# Mutational analysis of a minibinder against a *Williamsia limnetica* helix-turn-helix protein

The target was a helix-turn-helix protein from *Williamsia limnetica*, possibly a single domain of it.

Target sequence: MRGFDREALTAARERKQWSPARLAREAQIGLSTIRSWEAGTRAPEPDNLAKVAGVLGVSMDALISPRPGGPTLADRRILVGLTQPQLGLRTGLSTTSIGALERAEIRLTEERARRIAEALQLTVAEVNDAYRAARQRADDVP

Starting binder sequence: MKIITNVNTKRFDPKTRTARAILQFIINGKIHILNATATLGADGEIKSEAIVYALDDPDLKRVLPEVKRIAKEEAERFLREELRKQ

Predicted complex (target, then binder):
Amino acid sequence: MRGFDREALTAARERKQWSPARLAREAQIGLSTIRSWEAGTRAPEPDNLAKVAGVLGVSMDALISPRPGGPTLADRRILVGLTQPQLGLRTGLSTTSIGALERAEIRLTEERARRIAEALQLTVAEVNDAYRAARQRADDVP
Amino acid sequence: MKIITNVNTKRFDPKTRTARAILQFIINGKIHILNATATLGADGEIKSEAIVYALDDPDLKRVLPEVKRIAKEEAERFLREELRKQ
């Protein structure tokens, strides 16, 4: 996952004076998984990170580095704790289509924008802005 | 205010007759996590609790009784389902 800040995770856990084992129990996530995230050997999926942020009492944006130029669709999905398949289920779109939309490789139709807006509790304008942010980055890639 | 709910994890412990659920609530585009437990007591009554780890968001505050009720009901429903399997 882009932007995961492992040091922020460790700091948030330590502020609560929790061991990694305590965090694992509270979030119902394996201890080895928590240790791998803090060590930087694996990055979390958004849904599992949301559980950890929740039990630590911090927002998702405390554990994810901000993206310059505003959030893309992928950023918006990650901040609400959804994987691409999970957003697909909520929107009736395939995982492949979600990925392609997030990379601005296929057109964001009006109906797709409405479905995504409903699933993420955004306005259609916010969804369009996030899509355009990814399209602008794709145009900048040589 | 729309409340979108997803149940991430459910666990039943037959020794303590306790169900635990972690629920996601998406409220105004922001995710909130509640833990809920439901336990079958020795008196045959189901007792449930919902835990909120941070309560500084005004949108969450406005709907807190509703989201706690939903979380407790899900843990209770899951407990009853697991007890029927015994």

All structures and binding changes described here were computational predictions rather than experimental observations.

## Mutant 1

In the predictions, p.Lys2Gly + p.Arg11Met + p.Ile27Phe seemed to diminish affinity relative to the starting binder, which remained the current lead. Binder Lys2, in a loop, had made a backbone hydrogen bond to target Gln121, while Arg11 (strand 1) and Ile27 (strand 2) had only grazed target Gln28 and Gln121, respectively. The mutant could not be placed reliably, and no single mutation could be blamed.

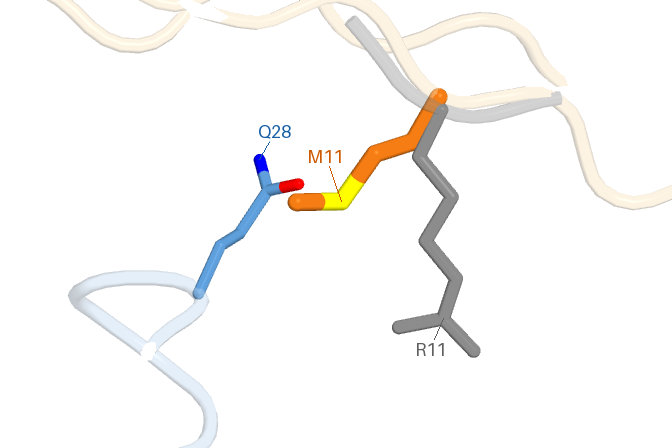
The p.Arg11Met mutation near target Gln28, overlaid on the earlier pose, with the old side chain gray, the new orange and the target blue. Each close-up shows one of several predicted models, with close polar atoms joined by dashes; only those that persist from model to model count as bonds in the text.

## Mutant 2

Introduced into the current lead, p.Thr9Val + p.Lys30Arg was a predicted setback for binding. On strand 1, Thr9 had rested against target Gln28 and hydrogen-bonded to target Lys51; binder Lys30, on strand 3, had no stable contact. Valine lacks threonine's hydroxyl, so losing that bond was a plausible cause, although the new binding mode was uncertain.

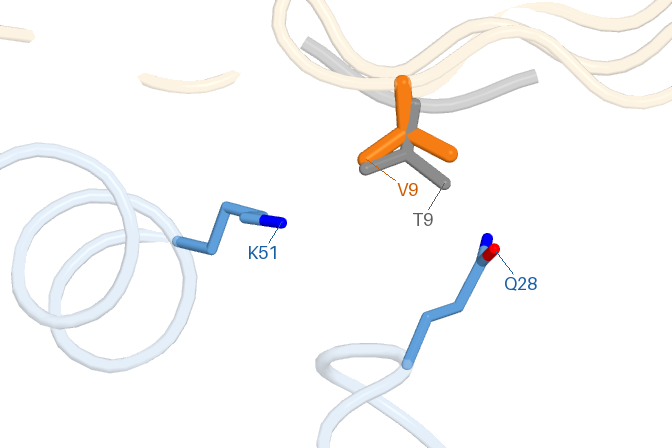
The p.Thr9Val mutation beside target Gln28 and Lys51.

## Mutant 3

The p.Gln24Ile + p.Ile31Val + p.Tyr53Met mutant was expected to bind about as well as the current lead and was not retained. It adopted a different pose. On strand 2, Ile24 replaced glutamine's glancing contacts with packing against target Ala50 and Val80. On strand 3, residue 31 exchanged target Val80 for Asp47 and a backbone hydrogen bond to Arg90. Loop residue 53 left target Trp18, Glu26, Gly54 and Val55 for Glu118. The similar outcome thus concealed a rearranged interface.

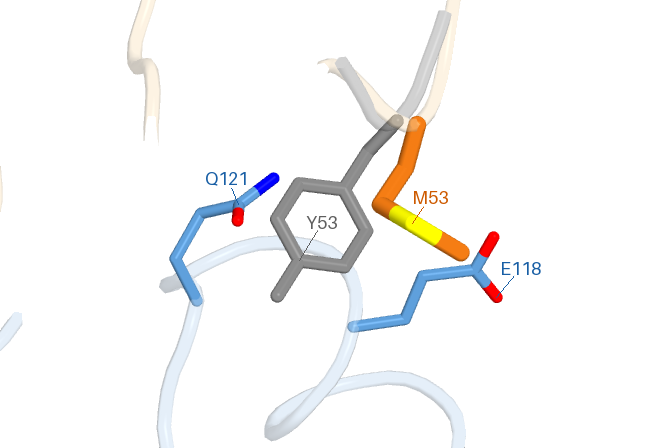
The p.Tyr53Met mutation near target Glu118 and Gln121, with the old binder overlaid on the new pose.

## Mutant 4

As modelled, p.Ile33Thr appeared to enhance affinity, and the mutant became the current lead. On strand 3, Ile33 had lain against target Ala50, Lys51 and Gly54. Threonine kept the Lys51 contact and hydrogen-bonded to the Ala50 backbone, suggesting that this helix suited a small polar neighbor. Elsewhere, binder Arg20 gained a hydrogen bond to the target Arg25 backbone, while binder Gly29 lost its bond to target Gln121.

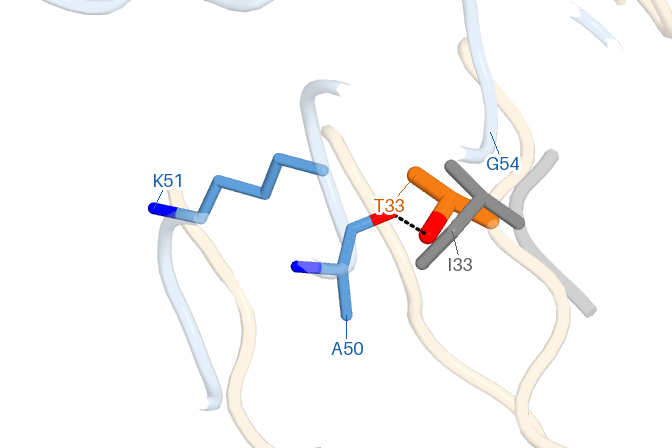
The p.Ile33Thr mutation beside target Ala50, Lys51 and Gly54.

## Mutant 5

Introduced alone, p.Gln24Leu was a setback for computed binding. Binder Gln24 had by then been hydrogen-bonding to the target Asp47 backbone. A leucine side chain cannot do so, which may explain why no dependable pose emerged in this background.

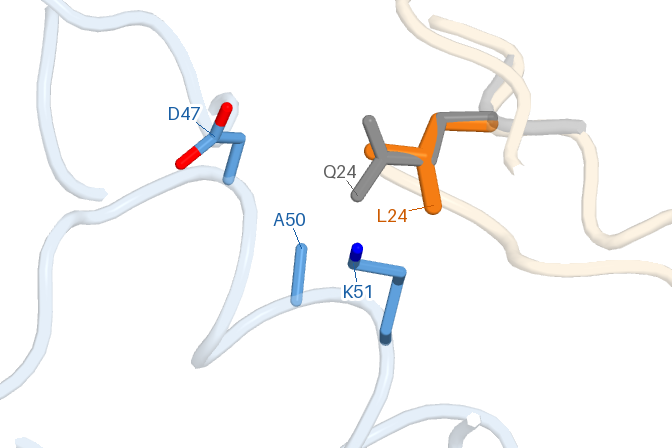
The p.Gln24Leu mutation near target Asp47, Ala50 and Lys51.

## Mutant 6

The p.Thr33Tyr mutation was predicted to leave the binder far less able to bind, and the complex was poorly defined. Tyrosine retains a hydroxyl, but carries it on a bulky ring that probably could not fit where threonine had bonded to the target Ala50 backbone.

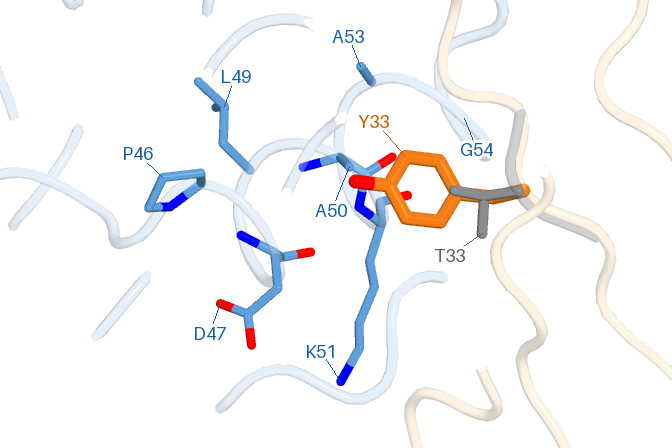
The p.Thr33Tyr mutation overlaid on the earlier pose, near target Asp47, Ala50, Lys51 and Gly54.

## Mutant 7

The pair p.Lys2Arg + p.Ile26Met seemed to diminish predicted affinity sharply. Binder Lys2 had only brushed target Glu118 and Gln121, whereas Ile26, on strand 2, had nestled against target Val80, Leu82 and Gln121. Flexible methionine may have fitted this patch less well than branched isoleucine, but the mutations were not separated and the pose was unreliable.

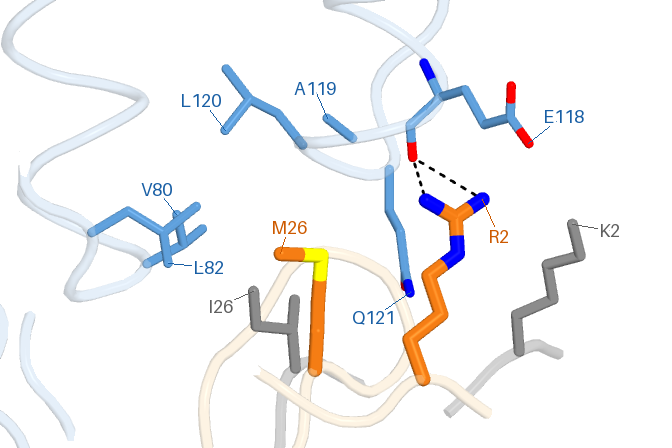
The p.Lys2Arg + p.Ile26Met mutations near target Val80, Leu82, Glu118 and Gln121.

## Mutant 8

Introduced into strand 1, p.Ile4Leu was a predicted improvement for binding and was carried forward. Isoleucine had contacted target Ala119 and Gln121; leucine kept only Ala119, and binder Arg20 lost a hydrogen bond to the target Glu26 backbone. These contacts did not explain the gain.

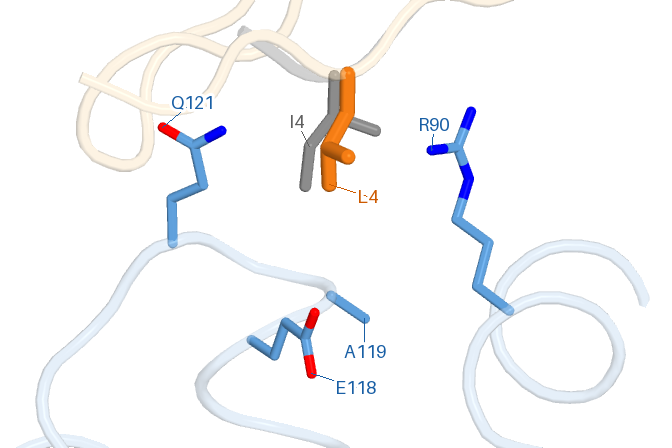
The p.Ile4Leu mutation near target Arg90, Glu118, Ala119 and Gln121.

## Mutant 9

The p.Lys2Arg + p.Ile26Pro mutant was expected to be much less able to bind. Binder Lys2 had formed a salt bridge with target Glu118, and both replaced residues had made backbone hydrogen bonds to target Gln121. Proline lacks an amide hydrogen and may have distorted strand 2, although no trustworthy pose was available. Since p.Lys2Arg also occurred in mutant 7, it remained suspect too.

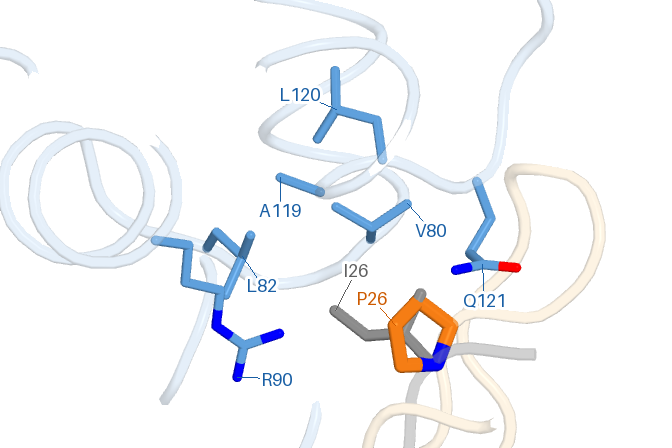
The p.Ile26Pro mutation near target Val80, Leu82, Leu120 and Gln121.

## Mutant 10

Together, p.Thr5Gln + p.Asn6Tyr + p.Gln24Trp appeared to reduce modelled affinity greatly. On strand 1, Thr5 had made a backbone hydrogen bond to target Arg90, which binder Asn6 scarcely reached. Tryptophan may have been too large to replace binder Gln24, which had bonded to target Asp47, but the uncertain pose left the cause open.

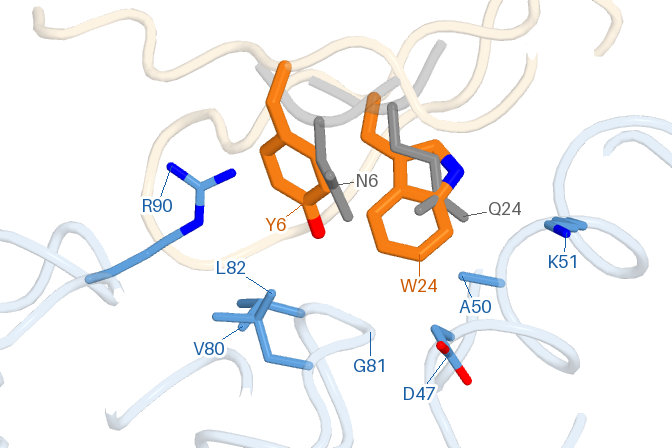
The p.Asn6Tyr + p.Gln24Trp mutations near target Asp47, Val80, Leu82 and Arg90.

## Mutant 11

Introduced together, p.Leu4Asn + p.Asn6Tyr + p.Ile31Gly improved predicted binding, and all three were kept. Where leucine had simply touched target Ala119, binder Asn4 hydrogen-bonded to the target Glu118 and Ala119 backbones. Binder Tyr6 lay against target Arg90, a common pairing of ring and arginine. Residue 31 gave up packing against target Ala50 and Val80 for a main-chain hydrogen bond with Leu79, perhaps because glycine allowed a closer approach.

Binder Gln24 also moved its hydrogen bond from target Asp47 to Gly81, while binder Asn8 took over the Asp47 backbone. The gain could not be assigned to one mutation.

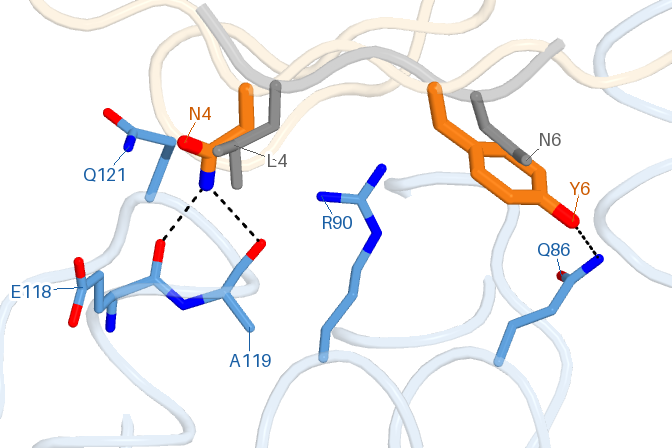
The p.Leu4Asn + p.Asn6Tyr mutations near target Arg90, Glu118, Ala119 and Gln121.

## Mutant 12

The p.Tyr6Asn + p.Gly41Asp mutant was computed to be far less able to bind. Restoring Asn6 reduced the packing against target Arg90 to a marginal contact, and binder Asn4 and Asn8 lost their bonds to the target backbone. Residue 41, on strand 3, made no lasting contact in either form. The tyrosine therefore probably helped seat strand 1, although an effect of the aspartate was not excluded.

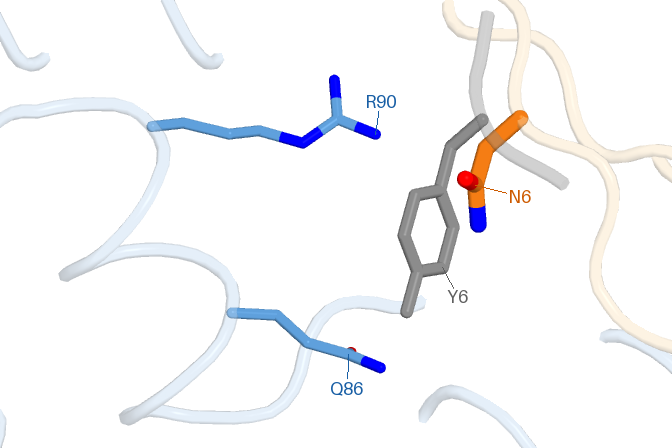
The p.Tyr6Asn mutation beside target Gln86 and Arg90.

## Mutant 13

In the predictions, p.Lys30Leu + p.Leu55Ser seemed to enhance affinity, and both entered the current lead. Binder Lys30 had skimmed target Leu79 and Val80, whereas leucine settled against Asp61 and Leu79, plausibly a better match for the latter's nonpolar surface. Loop residue 55, previously unengaged, now met target Gly57. Binder Tyr53 gained packing against target Trp18 and Glu26, although binder Asn4 lost its bond to target Ala119.

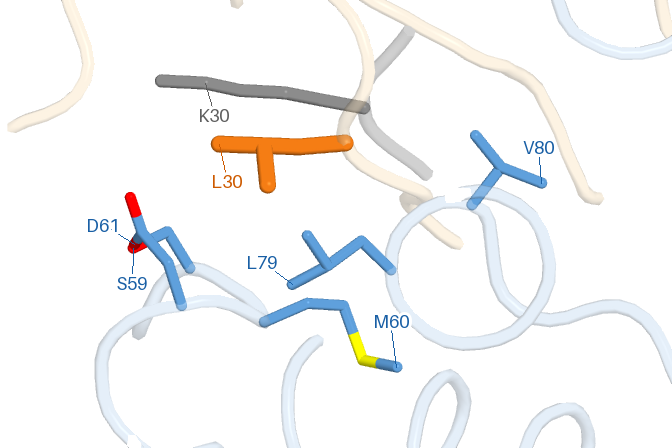
The p.Lys30Leu mutation near target Met60, Asp61, Leu79 and Val80.

## Mutant 14

Added to the current lead, p.Ile51Thr + p.Lys68Glu was a large setback for modelled binding. Neither binder position, on strand 4 and helix 1 respectively, held a target contact before or after. Nevertheless, binder Asn8 lost its bond to target Asp47, and binder Ser55 left target Gly57, suggesting an indirect effect.

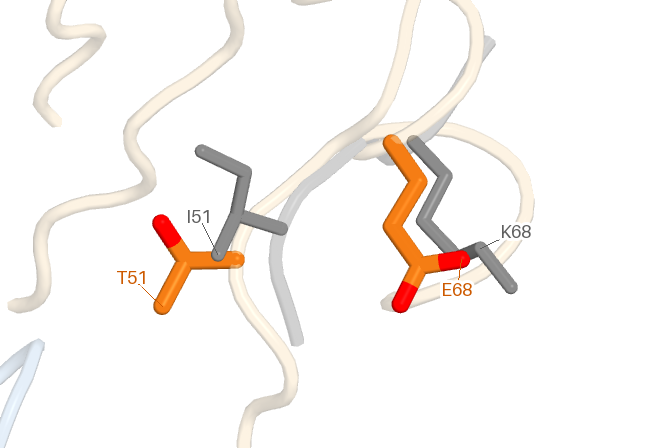
The p.Ile51Thr + p.Lys68Glu mutations, with no target residue close enough to draw.

## Mutant 15

The p.Ala21Met + p.Gln24Leu + p.Lys68Glu mutant was predicted to be better able to bind and became the current lead. Binder residues 21 (strand 2) and 68 had no persistent target contacts. Residue 24 traded hydrogen bonds to the target Val80 and Gly81 backbones for nonpolar contact with Leu82, which binder Ile26 also regained. Binder Asn4 added bonds to target Ala119 and Gln121.

Leucine had been unfavorable here in mutant 5. It may have become acceptable once binder Asn8 had taken over the bond to target Asp47, although the accompanying mutations could also have produced the gain.

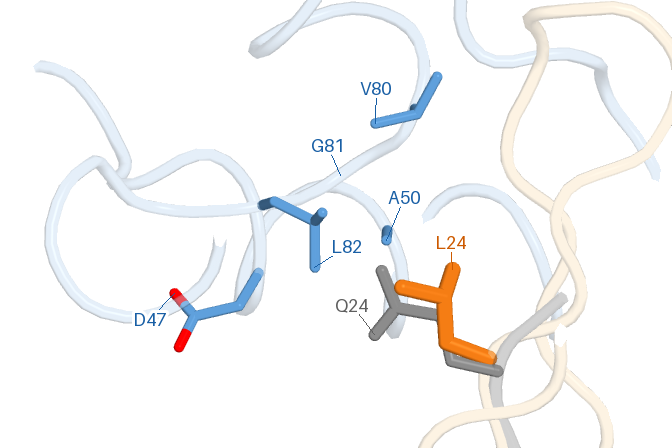
The p.Gln24Leu mutation near target Val80, Gly81 and Leu82.

## Mutant 16

The combination p.Tyr6Arg + p.Asn28Phe + p.Thr33Ala seemed to diminish computed affinity severely. Binder Tyr6 had contacted target Leu82 and Arg90 and bonded to the Ala119 backbone, while loop residue Asn28 hardly met target Gln121. Arginine may have been repelled by target Arg90, and alanine removed the hydroxyl facing target Ala50. Without a credible pose, both explanations stayed tentative.

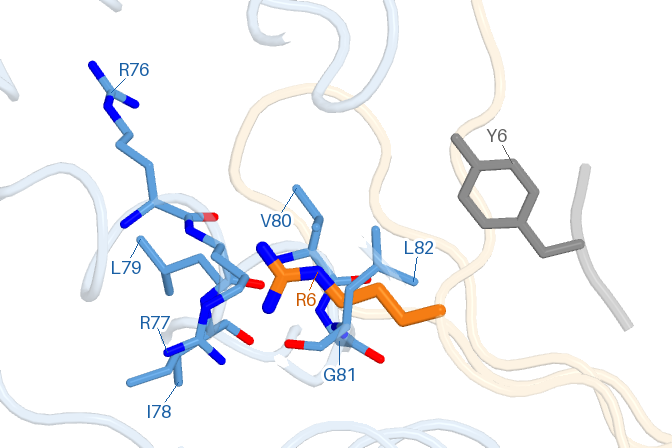
The p.Tyr6Arg mutation overlaid on the earlier pose, with target Arg76 through Leu82.

## Mutant 17

Introduced into the current lead, p.Ile51Thr + p.Lys61Leu was a major predicted setback for binding, with no well-defined complex. Neither binder Ile51 nor Lys61 (helix 1) had engaged the target steadily, so contacts offered no explanation. The mutation shared with mutant 14 suggested that Ile51 supported the binder's fold.

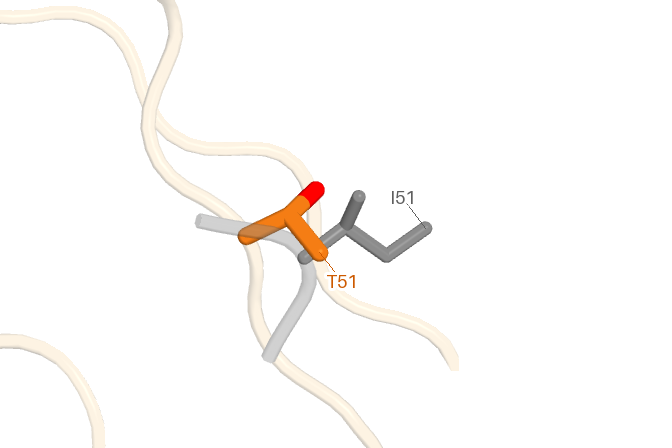
The p.Ile51Thr mutation overlaid on the earlier pose, with no target residue near enough to show.

## The resulting design and the target's preferences

Mutant 15 was the best design overall, with a confidently modelled interface and far better predicted binding than the starting binder. It carried p.Ile4Asn + p.Asn6Tyr + p.Ala21Met + p.Gln24Leu + p.Lys30Leu + p.Ile31Gly + p.Ile33Thr + p.Leu55Ser + p.Lys68Glu.

Final binder sequence: MKINTYVNTKRFDPKTRTARMILLFIINGLGHTLNATATLGADGEIKSEAIVYASDDPDLKRVLPEVERIAKEEAERFLREELRKQ

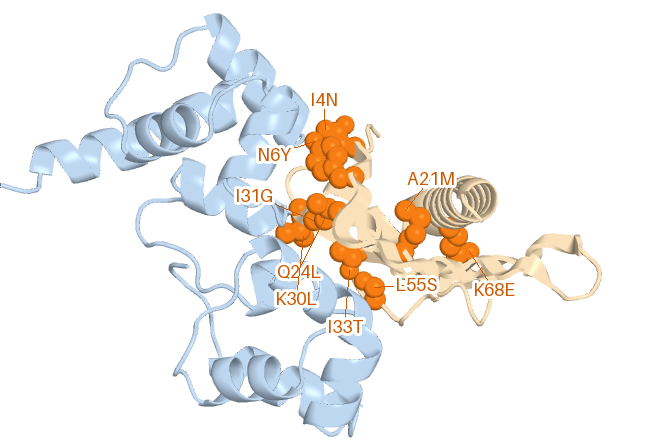
The final complex, with the target pale blue, the binder pale orange and side chains that differ from the start as orange spheres.

The predictions favored aliphatic side chains on the binder's strands: Leu24 and Ile26 against the patch formed by target Val80, Leu82 and Leu120, and binder Leu30 against target Met60, Asp61 and Leu79. They also favored tyrosine at binder position 6, against target Leu82 and Arg90, while binder Tyr53 covered target Trp18 and Val55 and bonded to Glu26.

Around these contacts, the favored design used compact polar residues to reach the target backbone: binder Asn4 to Glu118 and Ala119, binder Asn8 to Asp47, binder Thr33 to Ala50 and binder Asn35 to Glu26. Binder Thr9 bonded to target Lys51, and binder Gly29 and Gly31 paired with the main chain of target Gln121 and Leu79, respectively.

The predictions argued against a bulky ring at binder position 33, and against leucine at 24 while glutamine there still held target Asp47. Less certainly, because they were tested only in combinations, they disfavored valine at 9, tryptophan at 24, methionine or proline at 26, and replacement of binder Lys2, Tyr6 or Ile51.